Scientist: The target is a bacterial DUF1232 domain-containing protein: MATTPMTLFAGLCADLPPPALAELRTAVQAHYAELVAAQAKDELIAVDLAELLATHLDTLLASAHLFTADARADLVGAARYFISDKDTIPDLKPCTGLDDDVQVFNHVARALGRPDLVITE

The starting nanobody, numbered sequentially along its chain, is: QVQLVESGGGLVQAGGSLRLSCAASGFTYSNYNMHWYRQAPGKEREWVAAIVEKYKITHYADSVKGRFTISRDNAKNTVYLQMNSLKPEDTAVYYCNVIDFDDDYDYSEYWGQGTQVTVSS

Predicted structure:
């Protein structure tokens, strides 16, 4: 049975206390910076898309203290998916660039009532 | 079968108020989000407000914050958009939108037919 982006996302969902949420915001920005640095060696990295993901995740994380535990858990799942090293996950189907990251993020953006943050194109 | 019935549009002078309604029926799940969008002549459809029952969240576009209020009557399964301090720039067709989530991380999206709001100077 192949691991899908949504099944991996579901396993990453967990509520976090405020200090851990702050650490996650830092990790999102650090991962974006890693992708920017990596583009110098691999032109296929979609840094513009990574910027949208990191910016939109940070926007939601900044207000996560206003969410219920369930909403925070879903948001945490999307952020963890973005920063995860998916190359080390057995049985995950190959995915080019950040398409699966966008799929996971858009699901959470819709679920939280933020269709204005859904990433298109 | 899902049905969205919008009402409450009309012609109003600047500074006036209107209340839009969207009655929703036919959903198989209780986990759905309701939204208002609008489309002005010559512009793309834009998101206006959201109400998320599961997480008890409301969101507003910056252009309407403080003037518009989204609310829900669960007994009538109806969402309202109270529009106060209307401006000519609020002139648009207003659409009700529902995202209905199922247990498989999938969703269905439904749109109403729209109701015209015209704000004269």
């Amino acid at each position: 049975m192949a691991t899908t982006p949504m099944t991996l996302f579901a396993g990453l969902c967990a509520d976090l206390p405020p200090p851990a949420l702050a650490e996650l915001r830092t990790a999102v920005q650090a991962h974006y910076a890693e992708l920017v640095a990596a583009q110098a060696k691999d032109e296929l990295i979609a840094v513009d898309l990574a910027e949208l993901l990191a910016t939109h995740l940070d926007t939601l994380l900044a207000s996560a203290h206003l969410f219920t535990a369930d909403a925070r858990a879903d948001l945490v799942g999307a952020a963890r998916y973005f920063i995860s090293d998916k190359d080390t996950i057995p049985d995950l189907k190959p995915c080019t660039g950040l398409d699966d990251d966008v799929q996971v993020f858009n699901h959470v953006a819709r679920a939280l009532g933020r269709p204005d943050l859904v990433i298109t194109e | 079968q899902v049905q969205l019935v919008e009402s409450g549009g009309g012609l109003v002078q600047a500074g006036g108020s209107l209340r839009l309604s969207c009655a929703a029926s036919g959903f198989t799940y209780s986990n759905y989000n309701m939204h208002w969008y609008r489309q002005a002549p010559g512009k793309e459809r834009e998101w206006v407000a959201a109400i998320v029952e599961k997480y008890k969240i409301t969101h507003y576009a910056d252009s309407v914050k403080g003037r518009f209020t989204i609310s829900r009557d669960n007994a009538k399964n109806t969402v309202y958009l109270q529009m106060n301090s209307l401006k000519p720039e609020d002139t648009a067709v207003y659409y009700c939108n529902v995202i209905d989530f199922d247990d498989d991380y999938d969703y269905s999206e439904y749109w109403g037919q729209g109701t015209q709001v015209t704000v004269s100077s």

Colleague: All structures and outcomes here are computed predictions, not measurements, and real binding may differ.

Scientist: The first step is I57L, in the binder's CDR2. What happens?

Colleague: The starting design has no reliable placement on the target, so the contacts of I57 are unknown. Predicted affinity increases, and this becomes the running best. L57 rests against target F67. Leucine branches farther from the backbone than isoleucine, which may help it meet that aromatic ring.

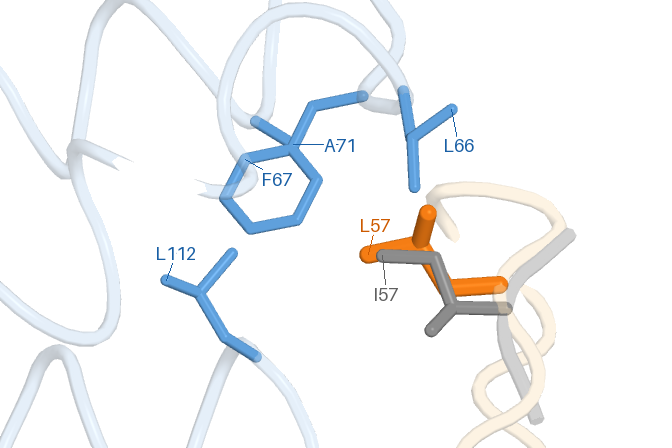
I57L near target L66, F67, A71 and L112, with the old side chain gray, the new one orange and target residues blue. The close-ups each come from a single predicted structure, whose polar contacts are dashed; a bond that most other predictions lack is treated as absent in the text.

Scientist: What about the same swap in CDR3, I99L?

Colleague: I99 has no consistent contact with the target. The mutation is predicted to strengthen binding and is kept. L99 lies against target R110, so its shape probably suits the hydrocarbon stretch of the arginine side chain.

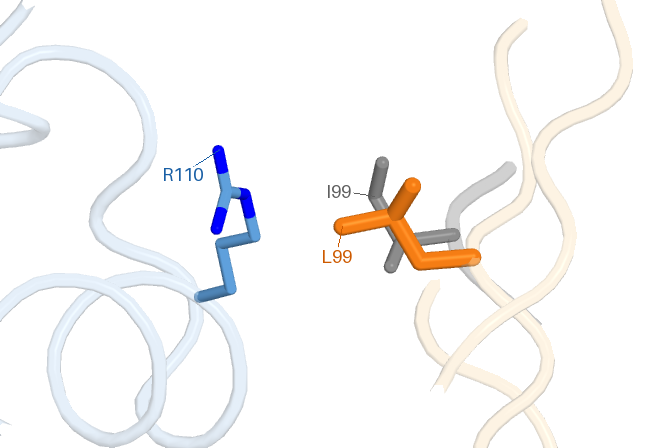
I99L beside target R110.

Scientist: How does Y105S fare, also in CDR3?

Colleague: Y105 sits against target M6 and H107. Computed binding goes down, so tyrosine stays. Serine still touches M6 but loses H107, presumably because it is too small to span both.

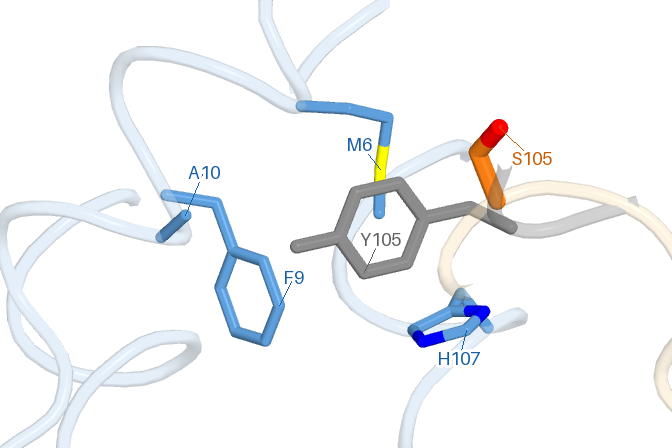
Y105S with target M6, F9, A10 and H107.

Scientist: Next is Y29S+D104N, in CDR1 and CDR3 respectively.

Colleague: Neither original residue steadily touches the target. The pair is predicted to boost binding and joins the running best. S29 and N104 make no steady contact either, so the contacts don't explain the gain, and neither mutation can be credited alone.

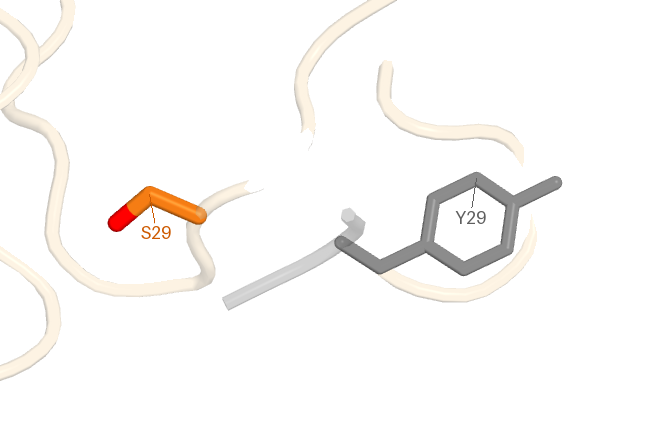
Y29S, with the old binder overlaid on the new pose and no target residue close enough to draw.

Scientist: What comes of Y55F+L57I+Y105Q?

Colleague: In CDR2, Y55 nestles against target D70, A71, A111 and L112 and hydrogen-bonds to D74, while binder L57 meets target F67. In CDR3, Y105 covers target M6 and H107. Predicted affinity decreases sharply, and the running best stands.

F55 keeps the ring's packing but lacks the hydroxyl that bonds to D74. I57 only grazes target F67, A71 and L112. Q105 retains its neighbors and adds a backbone hydrogen bond with H107. The lost D74 bond and looser fit at 57 are plausible causes, though this step cannot separate the mutations.

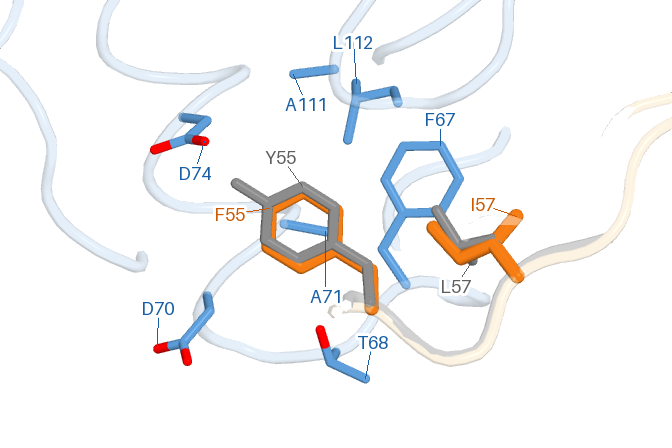
Y55F+L57I among target F67, D70, A71, D74, A111 and L112.

Scientist: And A50V+L57Q+Y107L?

Colleague: In CDR2, A50 touches target G113 and L57 touches target F67. Y107, in CDR3, both packs against target R110 and hydrogen-bonds to it. Computed binding goes down steeply, so none is kept. The variant cannot be placed with confidence. Valine might crowd the glycine, glutamine brings polarity to a hydrophobic contact, and leucine's side chain cannot hydrogen-bond, but any of these could be responsible.

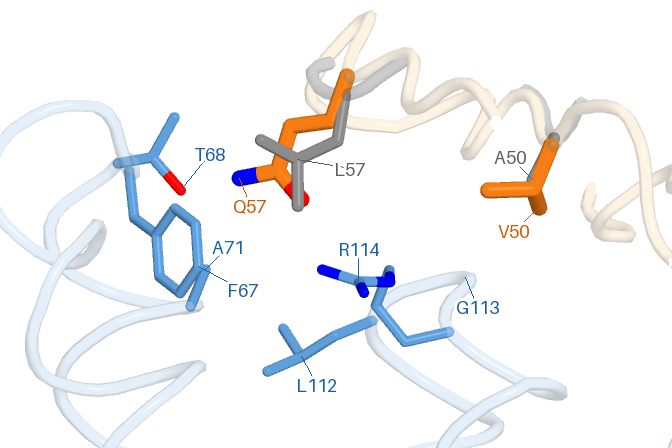
A50V+L57Q overlaid on the earlier design's pose, near target F67, A71, L112, G113 and R114.

Scientist: What does S108D do in CDR3?

Colleague: S108 has no stable partner on the target. Predicted affinity is about the same, and serine is retained. Aspartate finds no partner either, so the added charge seems to matter little here.

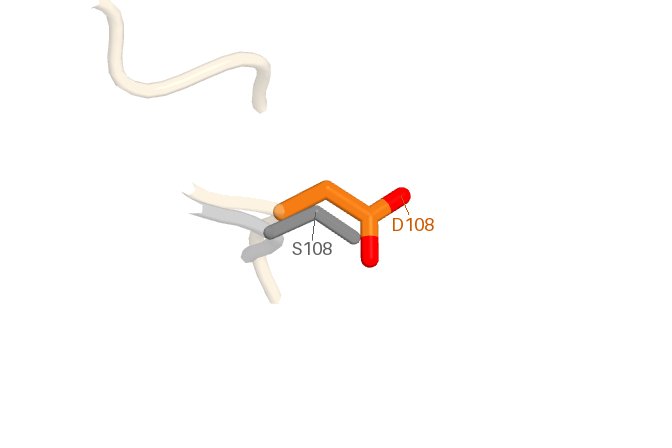
S108D, with no target residue near enough to show.

Scientist: The next step is Y55W+Y105T.

Colleague: Y55 occupies the patch around target A71 and L112, bonding to D74, and binder Y105 contacts target M6 and H107. The pair is predicted to weaken binding greatly, so both tyrosines remain. No trustworthy binding arrangement emerges. Tryptophan may be too bulky for its site and threonine too short for its own, though their effects are entangled.

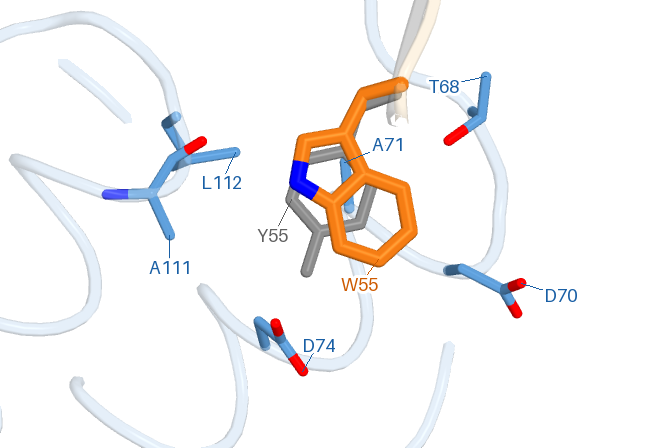
Y55W with target T68, D70, A71, D74, A111 and L112.

Scientist: How about Y32R in CDR1?

Colleague: Y32 makes no lasting contact with the target. Computed binding is essentially unchanged, and the mutation is not carried forward. Arginine also fails to engage the target, which may be why such different chemistry is tolerated.

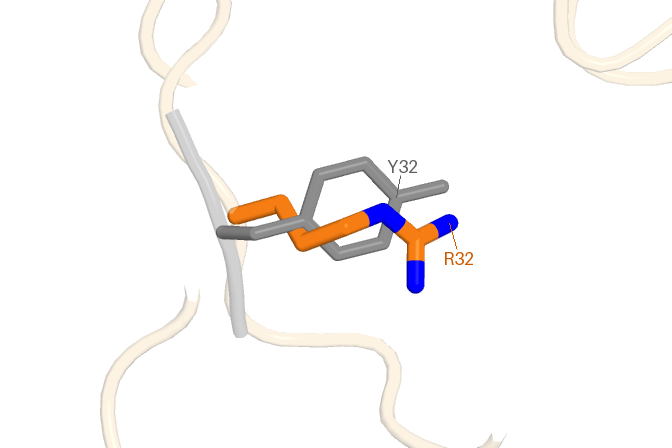
Y32R, with no target residue within drawing distance.

Scientist: Back in CDR3, what happens with F101M?

Colleague: F101 presses against target R110 and A111. Predicted affinity decreases by a large margin, so phenylalanine stays. Methionine touches the same residues, so the contacts alone don't account for the loss. Perhaps a flat, rigid ring covers this part of the helix better than a flexible chain does.

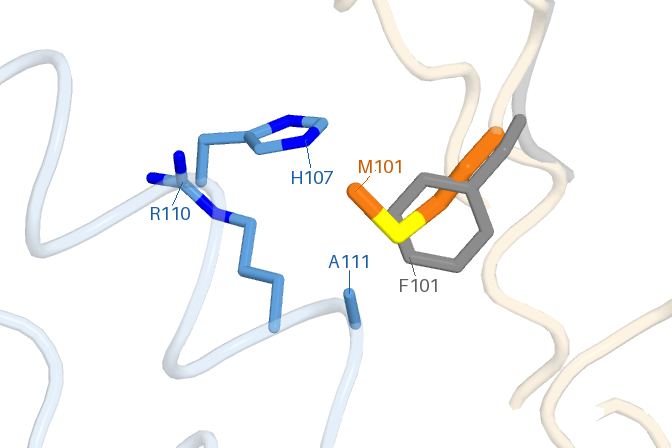
F101M beside target H107, R110 and A111.

Scientist: And Y55T on its own?

Colleague: Y55 has its ring against target D70, A71, A111 and L112, with a hydrogen bond to D74. Threonine is predicted to diminish binding severely and is dropped. The binder's position becomes uncertain. This step isolates position 55 and suggests that a hydroxyl is not enough: the site probably needs tyrosine's ring to cover the patch and carry that hydroxyl out to D74.

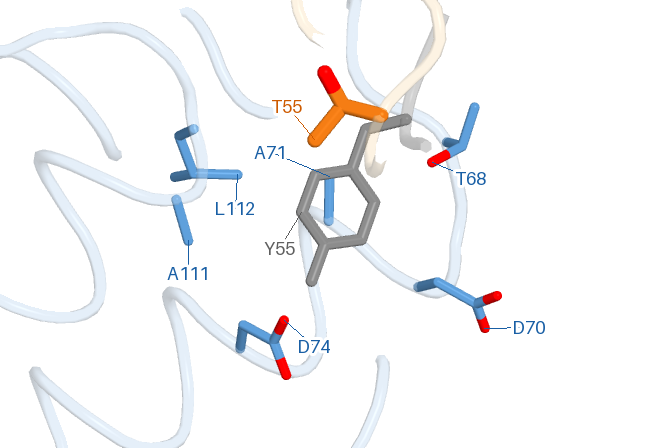
Y55T overlaid on the earlier design's pose, with target D70, A71, D74, A111 and L112.

Scientist: What about T58I+D100E+D106N?

Colleague: T58 is in CDR2, D100 and D106 are in CDR3, and none consistently touches the target. Computed binding goes up, and all three enter the running best. The replacements form no steady contacts either, leaving the gain unexplained. An indirect effect on loop shape or charge is possible, but cannot be assigned to one mutation.

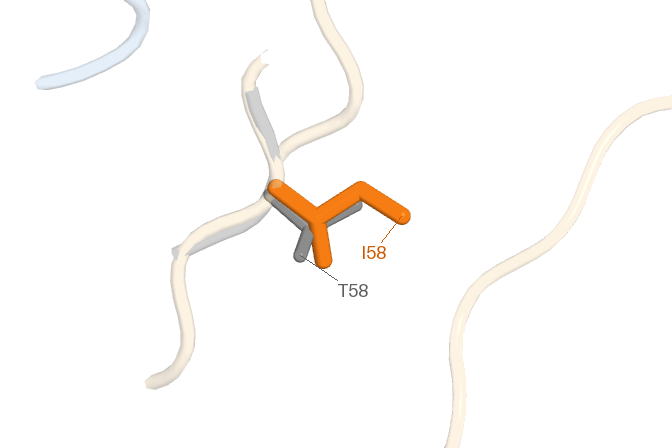
T58I, with no target residue close enough to appear.

Scientist: Then comes N33H+H35L+H59Y.

Colleague: In CDR1, N33 hydrogen-bonds to the target backbone at R110 and A111, and H35 leans on target P115. In CDR2, H59 bonds to the backbone of target L112 and touches G113 and R114. Predicted affinity decreases drastically, and the set is discarded. There is no dependable pose to read new contacts from. Bonds to a backbone need precise distances and angles, so larger side chains at 33 and 59 may disrupt them, although H35L could also contribute.

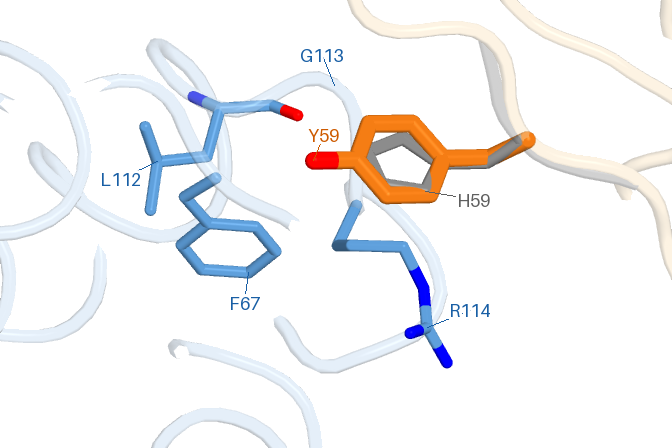
H59Y overlaid on the earlier design's pose, near target F67, L112, G113 and R114.

Scientist: What is the result of L99E+F101E+Y107Q?

Colleague: These CDR3 residues all lie against target R110, with F101 also touching target A111 and Y107 hydrogen-bonding to the arginine. The combination is predicted to weaken binding markedly, leaving the running best as it is.

E99 forms a salt bridge with R110, and E101 trades its packing for a hydrogen bond to target H107. Q107 still touches R110 but loses the hydrogen bond. Elsewhere, binder H35 gains contact with target G113. The new polar interactions probably cannot repay the lost hydrophobic packing and the cost of stripping water from charged groups.

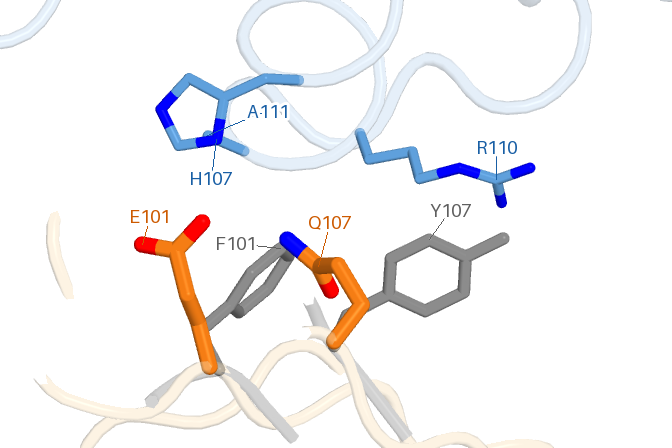
F101E+Y107Q with target H107, R110 and A111.

Scientist: How does L99F do?

Colleague: L99 rests on target R110. Computed binding goes down sharply, so leucine is kept. The variant has no well-defined position on the target. With isoleucine also less favored, this site seems to want leucine's particular shape as well as its hydrophobicity, and a ring may not fit.

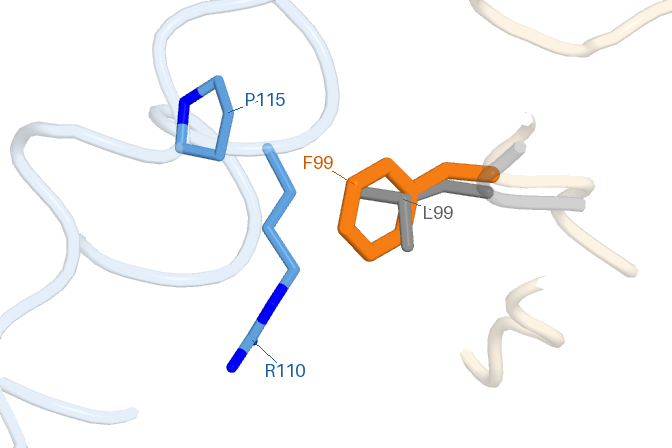
L99F near target R110 and P115.

Scientist: And A50V+F101R?

Colleague: A50 sits against target G113, and F101 against target R110 and A111. Together the mutations are predicted to diminish binding greatly, and neither is adopted. The pose is too uncertain to assign contacts. Arginine would put a positive charge beside R110, and valine may be too large next to G113. A50V only appears alongside other mutations, however, so its own cost is unknown.

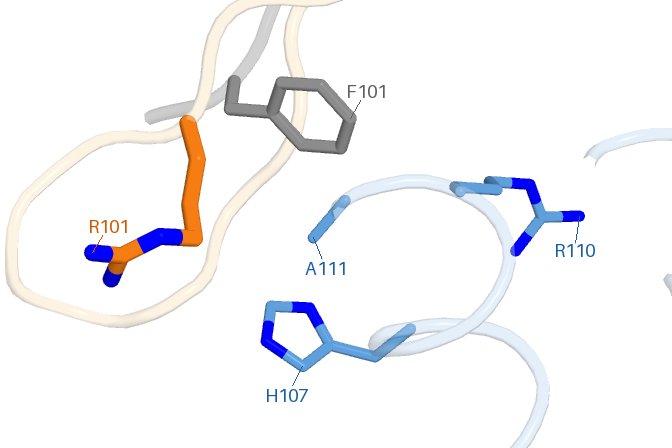
F101R with target H107, R110 and A111.

Scientist: Which design is best overall?

Colleague: It carries Y29S+L57 and L99 from the I57L and I99L mutations, along with D104N and T58I+D100E+D106N. Its predicted affinity is far above that of the start, and its interface is modelled with confidence. Its sequence is: QVQLVESGGGLVQAGGSLRLSCAASGFTSSNYNMHWYRQAPGKEREWVAAIVEKYKLIHYADSVKGRFTISRDNAKNTVYLQMNSLKPEDTAVYYCNVLEFDDNYNYSEYWGQGTQVTVSS

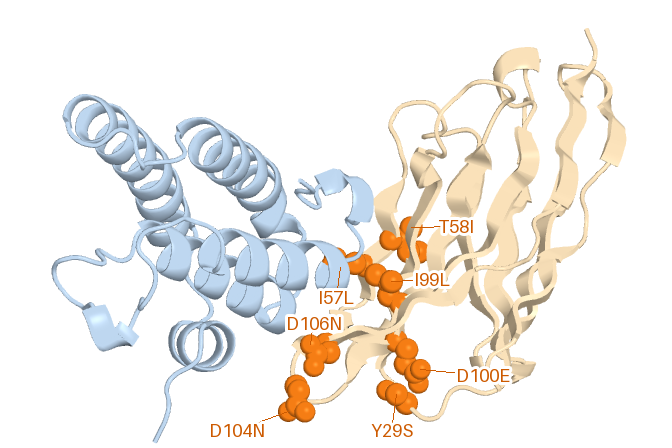
The whole final complex, with the target pale blue, the binder pale orange and side chains that differ from the start as orange spheres.

Scientist: So what does this target want from a binder?

Colleague: The predictions favor closely fitted aromatic and hydrophobic side chains, supported by well-placed hydrogen bonds. In CDR2, that means tyrosine at 55, covering the patch around target A71 and L112 while bonding to D74, and leucine at 57, against target F67 and L112. In CDR3, it means L99, F101 and Y107 around target R110, with Y105 spanning target M6 and H107. Single mutations support the choices at 55, 57, 99, 101 and 105.

The modelled interface also uses binder N33 and H59 to bond to the target backbone, a small A50 against target G113, and H35 against target P115, though these positions, like 107, are only changed in combinations. The binder's framework W47, never mutated, touches target P115 and D116.

The predictions argue against shrinking the contacting aromatics, putting a ring at 99, or trading the packing around R110 for charged groups, even when a salt bridge forms. Mutations at positions without steady contacts can leave computed binding level or raise it, so those look like safer places to explore.